# Design review: an antibody Fv against 8-oxo-dGTP diphosphatase

The target is 8-oxo-dGTP diphosphatase, an enzyme that hydrolyses an oxidised nucleotide before it can enter DNA.

Target sequence: MKPGIDFPGVGVGLAILRDGKLLLYKRMRPPEVGFWNIVGGKVDVLEPAEQAARREAEEETGLTIGKVEFVSVTEQIVAADRQHWVSLLYKTTDISGEASLTEPDKLSDFGWFELDNLPQPLSAFTKAILPHLP

Starting Fv: VH: QVQLVQSGAEVKKPGSSVKVSCKASGGTSTNFYIHWVRQAPGQGLEWIGRIFPGTGFTNYNQKFKGRATITADKSTSTAYMELSSLRSEDTAVYYCARNAPGSFSYLAYWGQGTLVTVSS VL: QIQLTQSPSSLSASVGDRVTITCSASSSNNPIYWYQQKPGKAPKAWIYYTSNLASGVPSRFSGSGSGTDYTLTISSLQPEDFATYYCQQLENDLITFGGGTKVEIK

Here is the predicted structure of the unmutated complex.
């Protein structure tokens, strides 16, 4: 059985900020190929959502993530693709280390962007969290 | 300080192959791309492809797919680009470049270039 | 075919002149990078994320743009600025360079 297909999936996203800049990566695979996204992923069975947000971010970026702040819930209900996700969005400035994205088959580029000069186009998750950033 | 040192100039005959090396020093991470870019005499820059040495993942300019092979040896911090079935229009300076920590596409560090001359 | 179009392909200018180089891209608001290259040398990273100067680049340089049109501007040209400038973008998993703009002494 697959989350988001056979039952509603639970996702997480984490907006990572350093020196007023937002970390984004450019997607290589559907959905939203070529869109700039925040890091995130699925919540594993028996895993707290906040821990999933930190784990996915650490795995994807190589950063050490400290405290995260819950921001909002967003939903993706796409009947045409038979997909249903409920995702918890978090933000953080409590990071250490250098970003070193390790999954080149999932992303073509990444960068730290000024909030008033973001790349386009932005993913749905990125758009959903922007109003909650400074 | 990241430095990229490339192998020396080569003279090749049409139909042969060339393999150019690029040794990286001064960095500690394997989570970056090494890119290969060429420049024919009097011409602009042309991207050939890139490799992520940590996993061996590659992307190629479609123009070179089938002729270019990009590899890396993590133990020696060295990337290689091999171009086969050489033609006179492959005469160029071949550069390797590495991204900065903040982007895969920002080619912050460049090797000195390797001149490859293809002539009969 | 996705191509970055730079114009002009060359220009002649005097020390102190304001110089503007354009780069036309096929897609909206992707990051544009600029490189400076002098004869016989490897390119040097010059501007990243459209408008940010690389370390050591003089403040007389600036980058701007959005949509399909991007510029590199030199507010007061100096002798060391005579070079060829290339724009660059990642699109559809491919890195593409512009054709270059050669800035020459008048």
């Amino acid at each position: 059985m697959k989350p988001g297909i056979d039952f509603p999936g639970v996702g997480v996203g984490l907006a990572i900020l350093r020196d007023g800049k937002l970390l984004l990566y450019k997607r290589m695979r559907p959905p939203e190929v070529g869109f700039w996204n925040i890091v995130g992923g699925k919540v594993d069975v028996l895993e707290p959502a906040e821990q999933a947000a930190r784990r996915e971010a650490e795995e994807e970026t190589g950063l050490t993530i400290g405290k995260v702040e819950f921001v909002s819930v967003t939903e993706q209900i796409v009947a045409a693709d038979r997909q249903h996700w409920v995702s918890l969005l978090y933000k953080t400035t409590d990071i250490s280390g250098e970003a070193s994205l390790t999954e080149p088959d999932k992303l073509s580029d990444f960068g730290w962007f000024e909030l008033d000069n973001l790349p386009q186009p932005l993913s749905a998750f990125t758009k959903a969290i922007l109003p909650h950033l400074p | 300080q990241v430095q990229l040192v490339q192998s020396g100039a080569e003279v090749k005959k049409p139909g042969s192959s060339v393999k150019v090396s690029c040794k990286a020093s001064g960095g500690t991470s394997t989570n970056f791309y090494i890119h290969w870019v060429r420049q024919a005499p009097g011409q602009g820059l042309e991207w050939i492809g890139r490799i992520f040495p940590g996993t061996g993942f590659t992307n190629y300019n479609q123009k070179f797919k089938g002729r270019a092979t990009i590899t890396a040896d993590k133990s020696t911090s060295t990337a290689y680009m091999e171009l086969s079935s050489l033609r006179s229009e492959d005469t160029a300076v071949y550069y390797c470049a590495r991204n900065a920590p903040g982007s895969f596409s920002y080619l912050a560090y460049w090797g000195q270039g390797t001149l490859v001359t293809v002539s009969s | 075919q996705i191509q970055l179009t730079q114009s002009p392909s060359s220009l002649s200018a005097s020390v102190g002149d304001r110089v503007t180089i354009t780069c036309s891209a096929s897609s909206s608001n992707n990051p544009i990078y600029w490189y400076q290259q002098k004869p016989g040398k490897a390119p040097k990273a010059w501007i990243y994320y459209t408008s940010n100067l690389a370390s050591g680049v003089p403040s007389r340089f600036s980058g701007s743009g959005s949509g399909t049109d991007y510029t590199l501007t030199i507010s007061s040209l100096q002798p060391e600025d005579f070079a060829t400038y290339y724009c660059q973008q990642l699109e559809n998993d491919l890195i593409t360079f512009g054709g270059g703009t050669k800035v020459e002494i008048k």

The site combines strands and loops, mainly from target residues 98–120 and the neighbouring stretch from K26 to W36. Binder residues are marked VH or VL, and those without a prefix belong to the target. Numbering is sequential along each chain and follows no antibody scheme.

Nothing here is measured: the structures are modelled, and each effect on binding is a computational judgement of the predicted interface. Each trial modifies the template, meaning the best design at that point.

## Around Q120, P104 and the S108–D109 strand

Trial 1 makes the substitution VL N29M in CDR-L1. The asparagine rests against Q120, and the two residues hydrogen-bond through their backbones. The change is predicted to be severely damaging. The complex can no longer be modelled reliably, so methionine's contacts are unknown. A short polar side chain may help this loop hold the shape needed for backbone pairing.

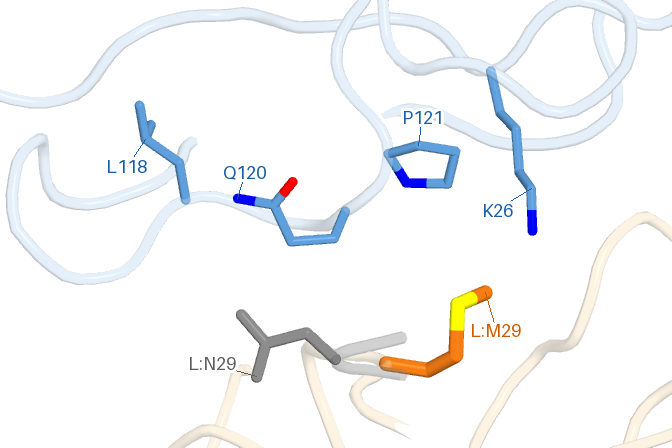
VL N29M near K26, L118, Q120 and P121, with the old side chain in gray, the new one in orange and target residues in blue. In every panel, a dashed line is a polar contact in that particular model; a bond that most other predictions lack is treated as absent in the text.

Trial 2, VH Y33F, removes the hydroxyl from a CDR-H1 ring that only grazes P104. It is predicted to be tolerated, with essentially no change, and is not carried forward. Phenylalanine sits more fully against P104, but that closer contact brings no evident benefit here.

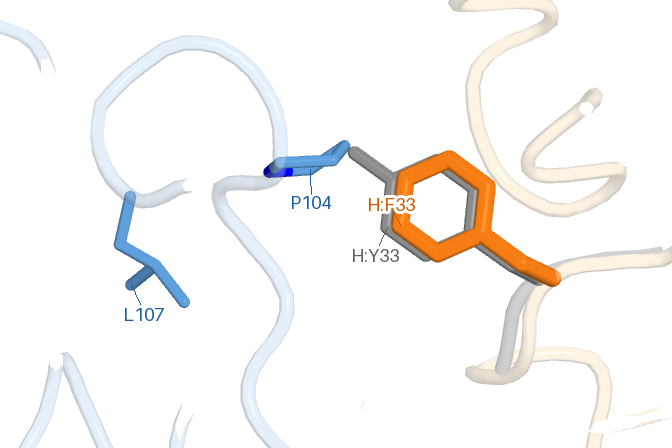
VH Y33F beside P104 and L107.

In trial 3, VH F52L replaces a CDR-H2 ring lying against T102 and P104. The prediction is strongly damaging, and no dependable binding arrangement emerges. Leucine is also hydrophobic, which suggests that the ring's shape matters: a flat aromatic face suits a proline in a way that a branched chain may not.

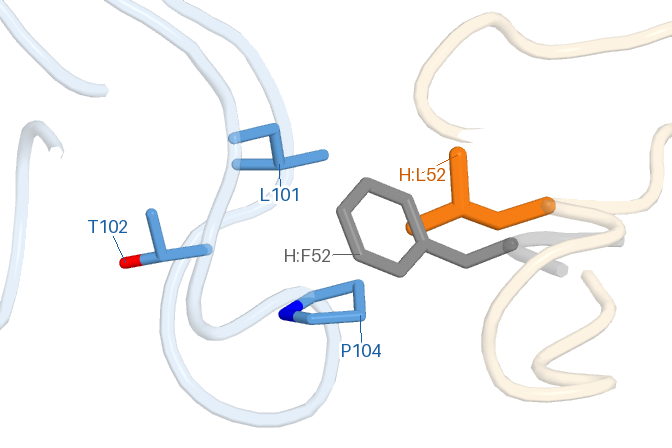
VH F52L with L101, T102 and P104.

Trial 4 introduces VL L90I in CDR-L3, where leucine contacts S108 and D109 and its backbone hydrogen-bonds to K26. This substitution is predicted to be highly damaging. The Fv's placement becomes uncertain. Isoleucine branches closer to the main chain, and may disturb both the side-chain fit and the backbone geometry offered to K26.

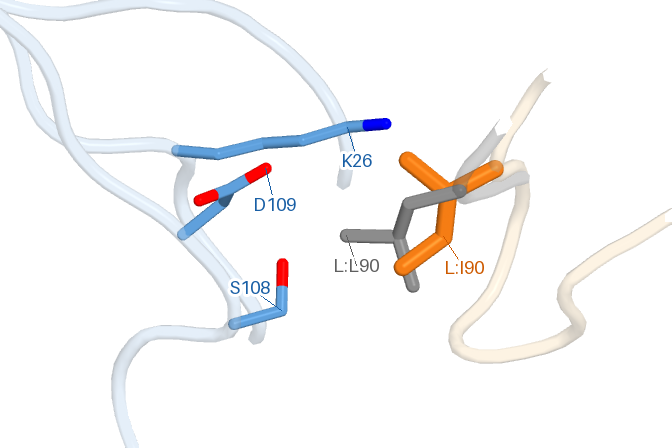
VL L90I with K26, S108 and D109.

## CDR-H2 and CDR-L3

Trial 5 tests VH P53F at a CDR-H2 position with no consistent target contact. It is predicted to be very damaging, leaving no trustworthy model of the complex. Direct contacts do not explain this. Proline may shape the turn that presents the adjacent VH F52, or the larger ring may simply not fit.

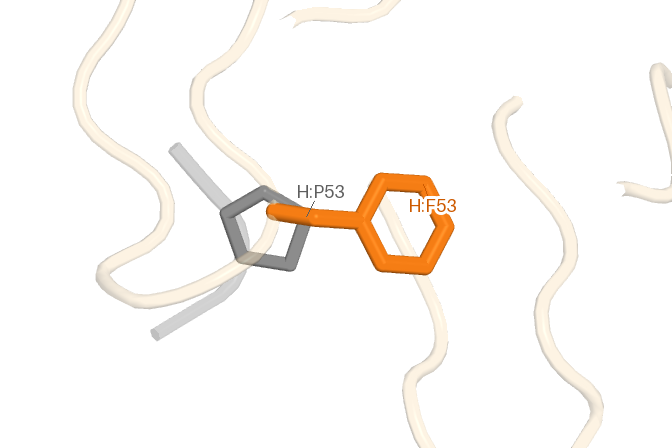
VH P53F, with no target residue close enough to be drawn.

Trial 6 makes VL N92L in CDR-L3, where asparagine likewise has no lasting contact with the target. The substitution is predicted to be strongly advantageous and enters the template. Leucine lies against M28, while its backbone hydrogen-bonds to S108. A nonpolar side chain suits the methionine, and the gain plausibly comes from engaging both stretches of the site through one residue.

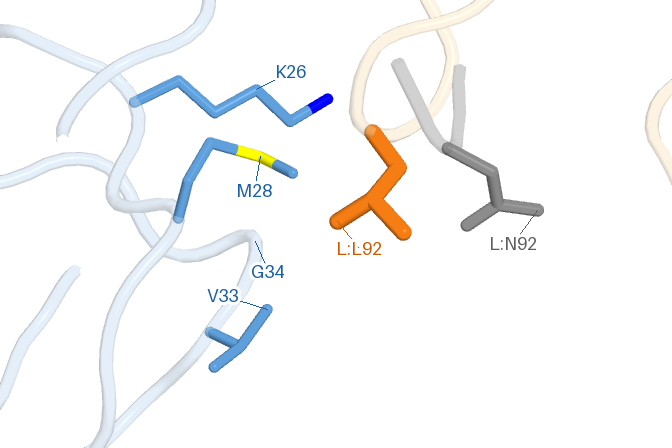
VL N92L near K26, M28, V33 and G34.

## The D109–F113 strand and the M28 patch

Trial 7 places VH S105H in CDR-H3. The serine hydrogen-bonds to D109 through both its backbone and its hydroxyl. Histidine is predicted to be severely damaging, and its contacts cannot be assigned with confidence. Serine's small size probably lets these donors approach the carboxylate together, an arrangement that an imidazole would crowd.

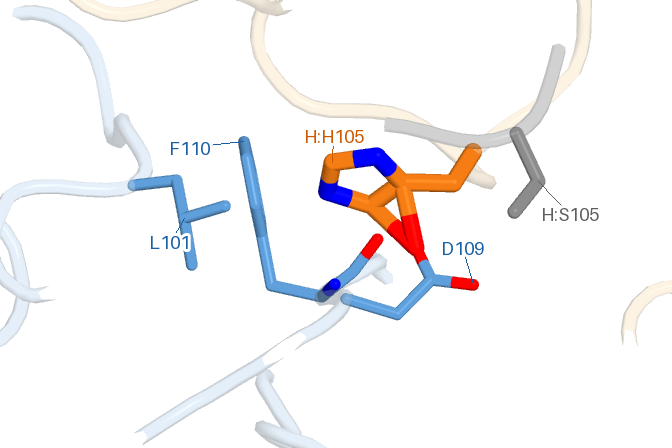
VH S105H with L101, D109 and F110.

Trial 8 is VL Y49D in CDR-L2. In the template, tyrosine covers G111 and F113 and hydrogen-bonds to the W112 backbone, while its own backbone bonds to N117. The predicted effect is strongly damaging. Aspartate makes only glancing contact with W112 and F113, although VH N31 gains contact with S100 elsewhere. A short, charged group is probably a poor replacement for a ring on this largely nonpolar surface.

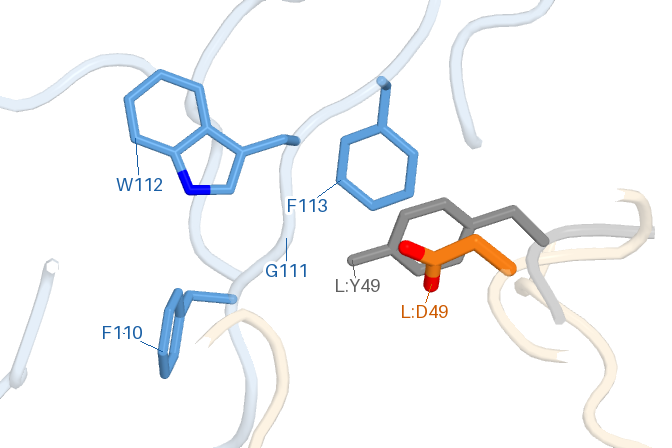
VL Y49D beside F110, G111, W112 and F113.

Trial 9, VL L92F, enlarges the leucine that touches M28 and bonds through its backbone to S108. It is predicted to be damaging, so leucine stays. Phenylalanine keeps the S108 bond but leans on V33 and G34 instead of M28. This suggests that fitting against the methionine is worth more than additional hydrophobic bulk.

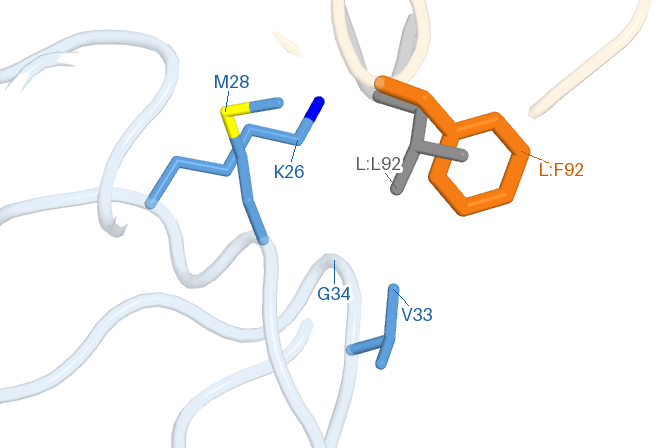
VL L92F near K26, M28, V33 and G34.

## The A99–D105 loop and its neighbours

Trial 10 combines VH F52Y and VH P101K. The CDR-H2 phenylalanine contacts T102 and P104, while the CDR-H3 proline just brushes A99 and F110. Together they are predicted to be highly damaging, with no reliable docking. The hydroxyl may be hard to accommodate, or lysine may loosen CDR-H3, but neither substitution is tested alone.

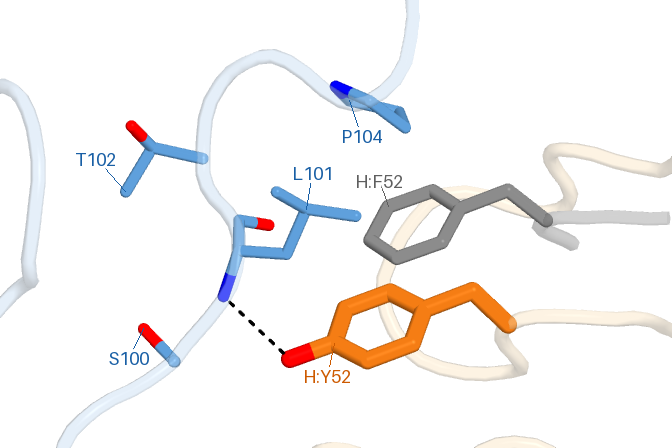
VH F52Y with S100, L101, T102 and P104.

Trial 11 pairs VH F57Y with VL L92G. The CDR-H2 ring rests on P104 and D105, and the leucine supplies its M28 contact and S108 bond. This pair is predicted to be severely damaging. Tyrosine retains the ring's partners and also reaches M28, whereas glycine hardly meets K26 and S108, and VL D93 loses contact with M28. Removing leucine plausibly loosens CDR-L3, though this trial cannot apportion the loss.

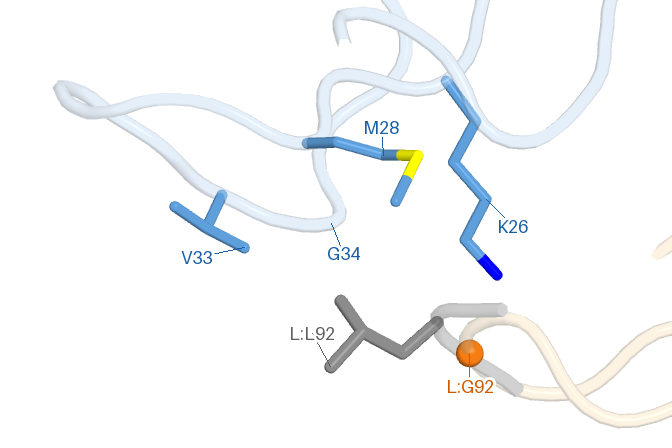
VL L92G near K26, M28, V33 and G34.

Trial 12 makes VH F57Y alone, adding a hydroxyl to the ring against P104 and D105. The prediction is again strongly damaging, this time without a dependable model of the complex. The hydroxyl may crowd the interface or be buried without a partner. Since this substitution is enough for a large loss, trial 11 does not establish the cost of VL L92G.

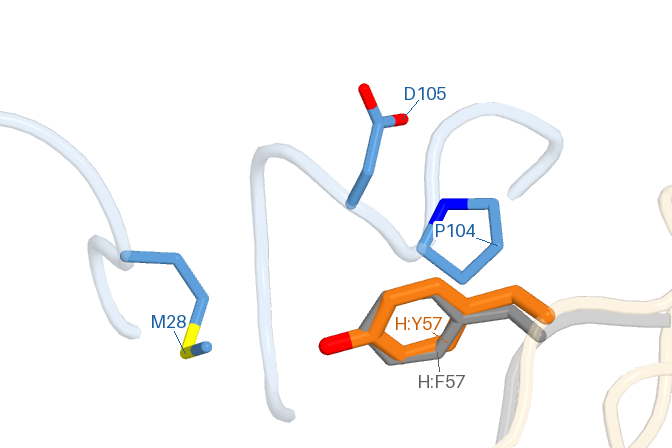
VH F57Y with M28, P104 and D105.

## The surfaces around F113, P104 and F110

Trial 13 combines VL P31H and VL Y49Q. The CDR-L1 proline nestles among W36, F113 and P119, while the tyrosine contacts G111 and F113 and bonds to W112 and N117. The combination is predicted to be very damaging, and the binding arrangement becomes uncertain. Both substitutions put polar groups near F113 and may spoil a close nonpolar fit, but their effects cannot be separated.

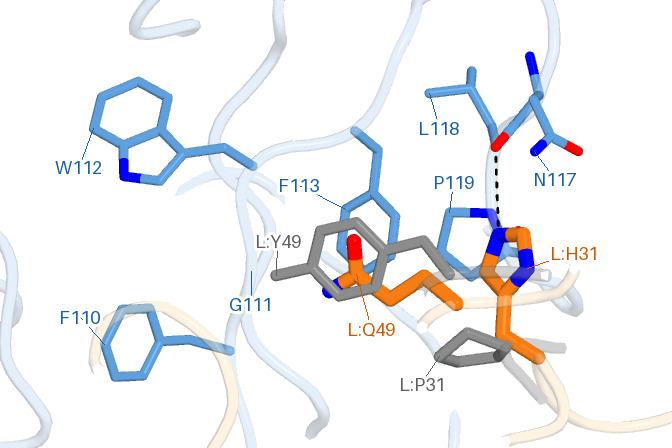
VL Y49Q and VL P31H with F110, G111, W112, F113, N117, L118 and P119.

Trial 14 makes VH F32Y and VH Y33F in CDR-H1. VH F32 has no persistent target contact, and VH Y33 only skims P104. The pair is predicted to be advantageous, and both substitutions join the template. VH F33 settles against P104, VH T55 loses its contact there, and VH Y32 still has no regular target partner. VH Y33F alone is neutral in trial 2, so VH Y32 may help indirectly, perhaps through loop shape. However, the templates differ, and the contacts do not establish the source of the gain.

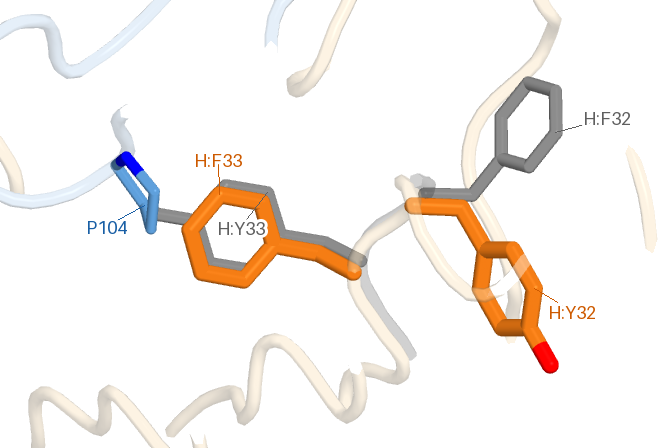
VH Y33F and VH F32Y, shown with P104.

Trial 15 tests VH F104Y in CDR-H3. The phenylalanine sits among L101, L107, D109 and F110, with its backbone bonded to D109. Tyrosine is predicted to be damaging and is not retained. It keeps those contacts, reaches S108 and hydrogen-bonds to the L101 backbone. Elsewhere, VL N29 gains contact with Q120, but VL N30 loses its bond to the L118 backbone and its contact with P119. The new bond may not repay the cost of burying a hydroxyl and shifting the Fv.

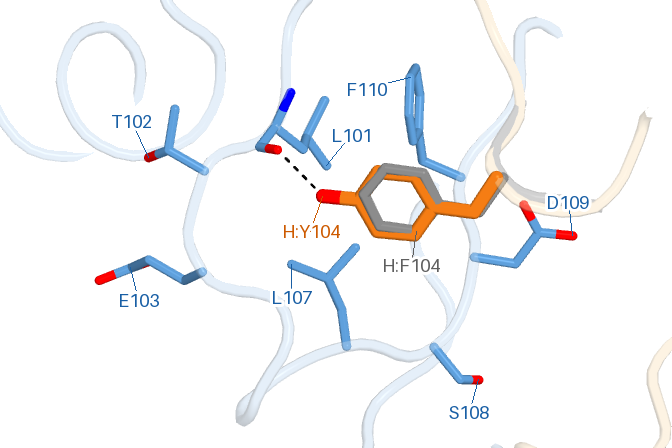
VH F104Y among L101, T102, E103, L107, S108, D109 and F110.

Trial 16 introduces VL Y49H, replacing a tyrosine that in this template lies against G111 and F113. The substitution is predicted to be advantageous and is carried forward. Histidine keeps the F113 contact, its backbone hydrogen-bonds to N117, and VH P101 now meets E98. Given the loss with aspartate, a reasonable inference is that this position needs a ring, and that a smaller one lets the Fv seat more comfortably.

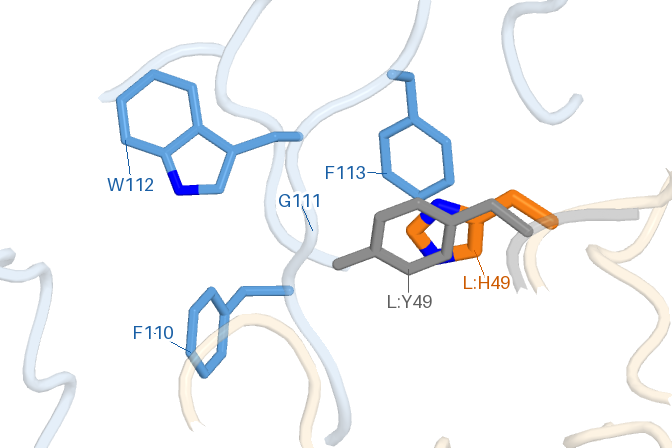
VL Y49H beside F110, G111, W112 and F113.

## The whole interface

The best design overall comes from trial 16 and carries VH F32Y, VH Y33F, VL Y49H and VL N92L. Together these are predicted to be strongly advantageous relative to the start, and the interface is modelled with confidence.

Final Fv: VH: QVQLVQSGAEVKKPGSSVKVSCKASGGTSTNYFIHWVRQAPGQGLEWIGRIFPGTGFTNYNQKFKGRATITADKSTSTAYMELSSLRSEDTAVYYCARNAPGSFSYLAYWGQGTLVTVSS VL: QIQLTQSPSSLSASVGDRVTITCSASSSNNPIYWYQQKPGKAPKAWIYHTSNLASGVPSRFSGSGSGTDYTLTISSLQPEDFATYYCQQLELDLITFGGGTKVEIK

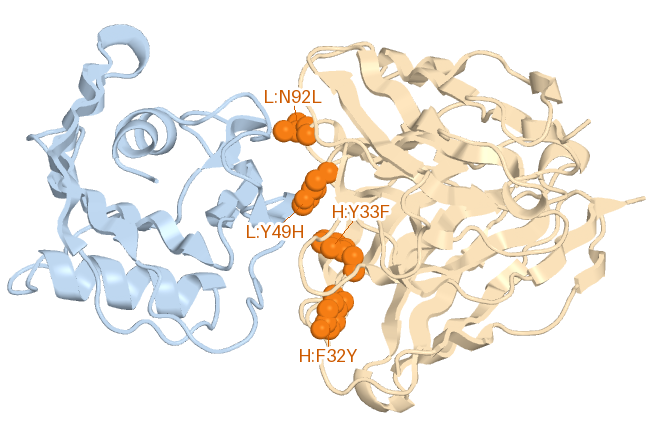
The final complex, with the target in pale blue, the binder in pale orange and side chains that differ from the start as orange spheres.

The predictions favor a binder that grips the strand around D109 with hydrogen bonds and surrounds it with fitted nonpolar groups. VH S103, VH S105 and the VH F104 backbone bond to D109, while VH R50 and the VL L92 backbone engage S108. Here the preferred side chains are a small hydroxyl-bearing one at VH 105, phenylalanine at VH 104, and leucines at VL 90 and VL 92, the latter against M28.

On one flank, P104 is met by phenylalanines at VH 33, VH 52 and VH 57, with the first best kept alongside VH Y32. On the other, the models favor proline at VL 31 and a compact ring at VL 49 against F113, with VL N29 pairing with the Q120 backbone.

The predictions argue against added hydroxyls at VH 57 and VH 104, bulky rings at VH 53, VH 105 and VL 92, and aspartate at VL 49. They also disfavor methionine at VL 29, leucine at VH 52 and isoleucine at VL 90. At this site, shape appears to matter more than hydrophobicity alone, and an extra hydrogen bond does not by itself improve predicted binding.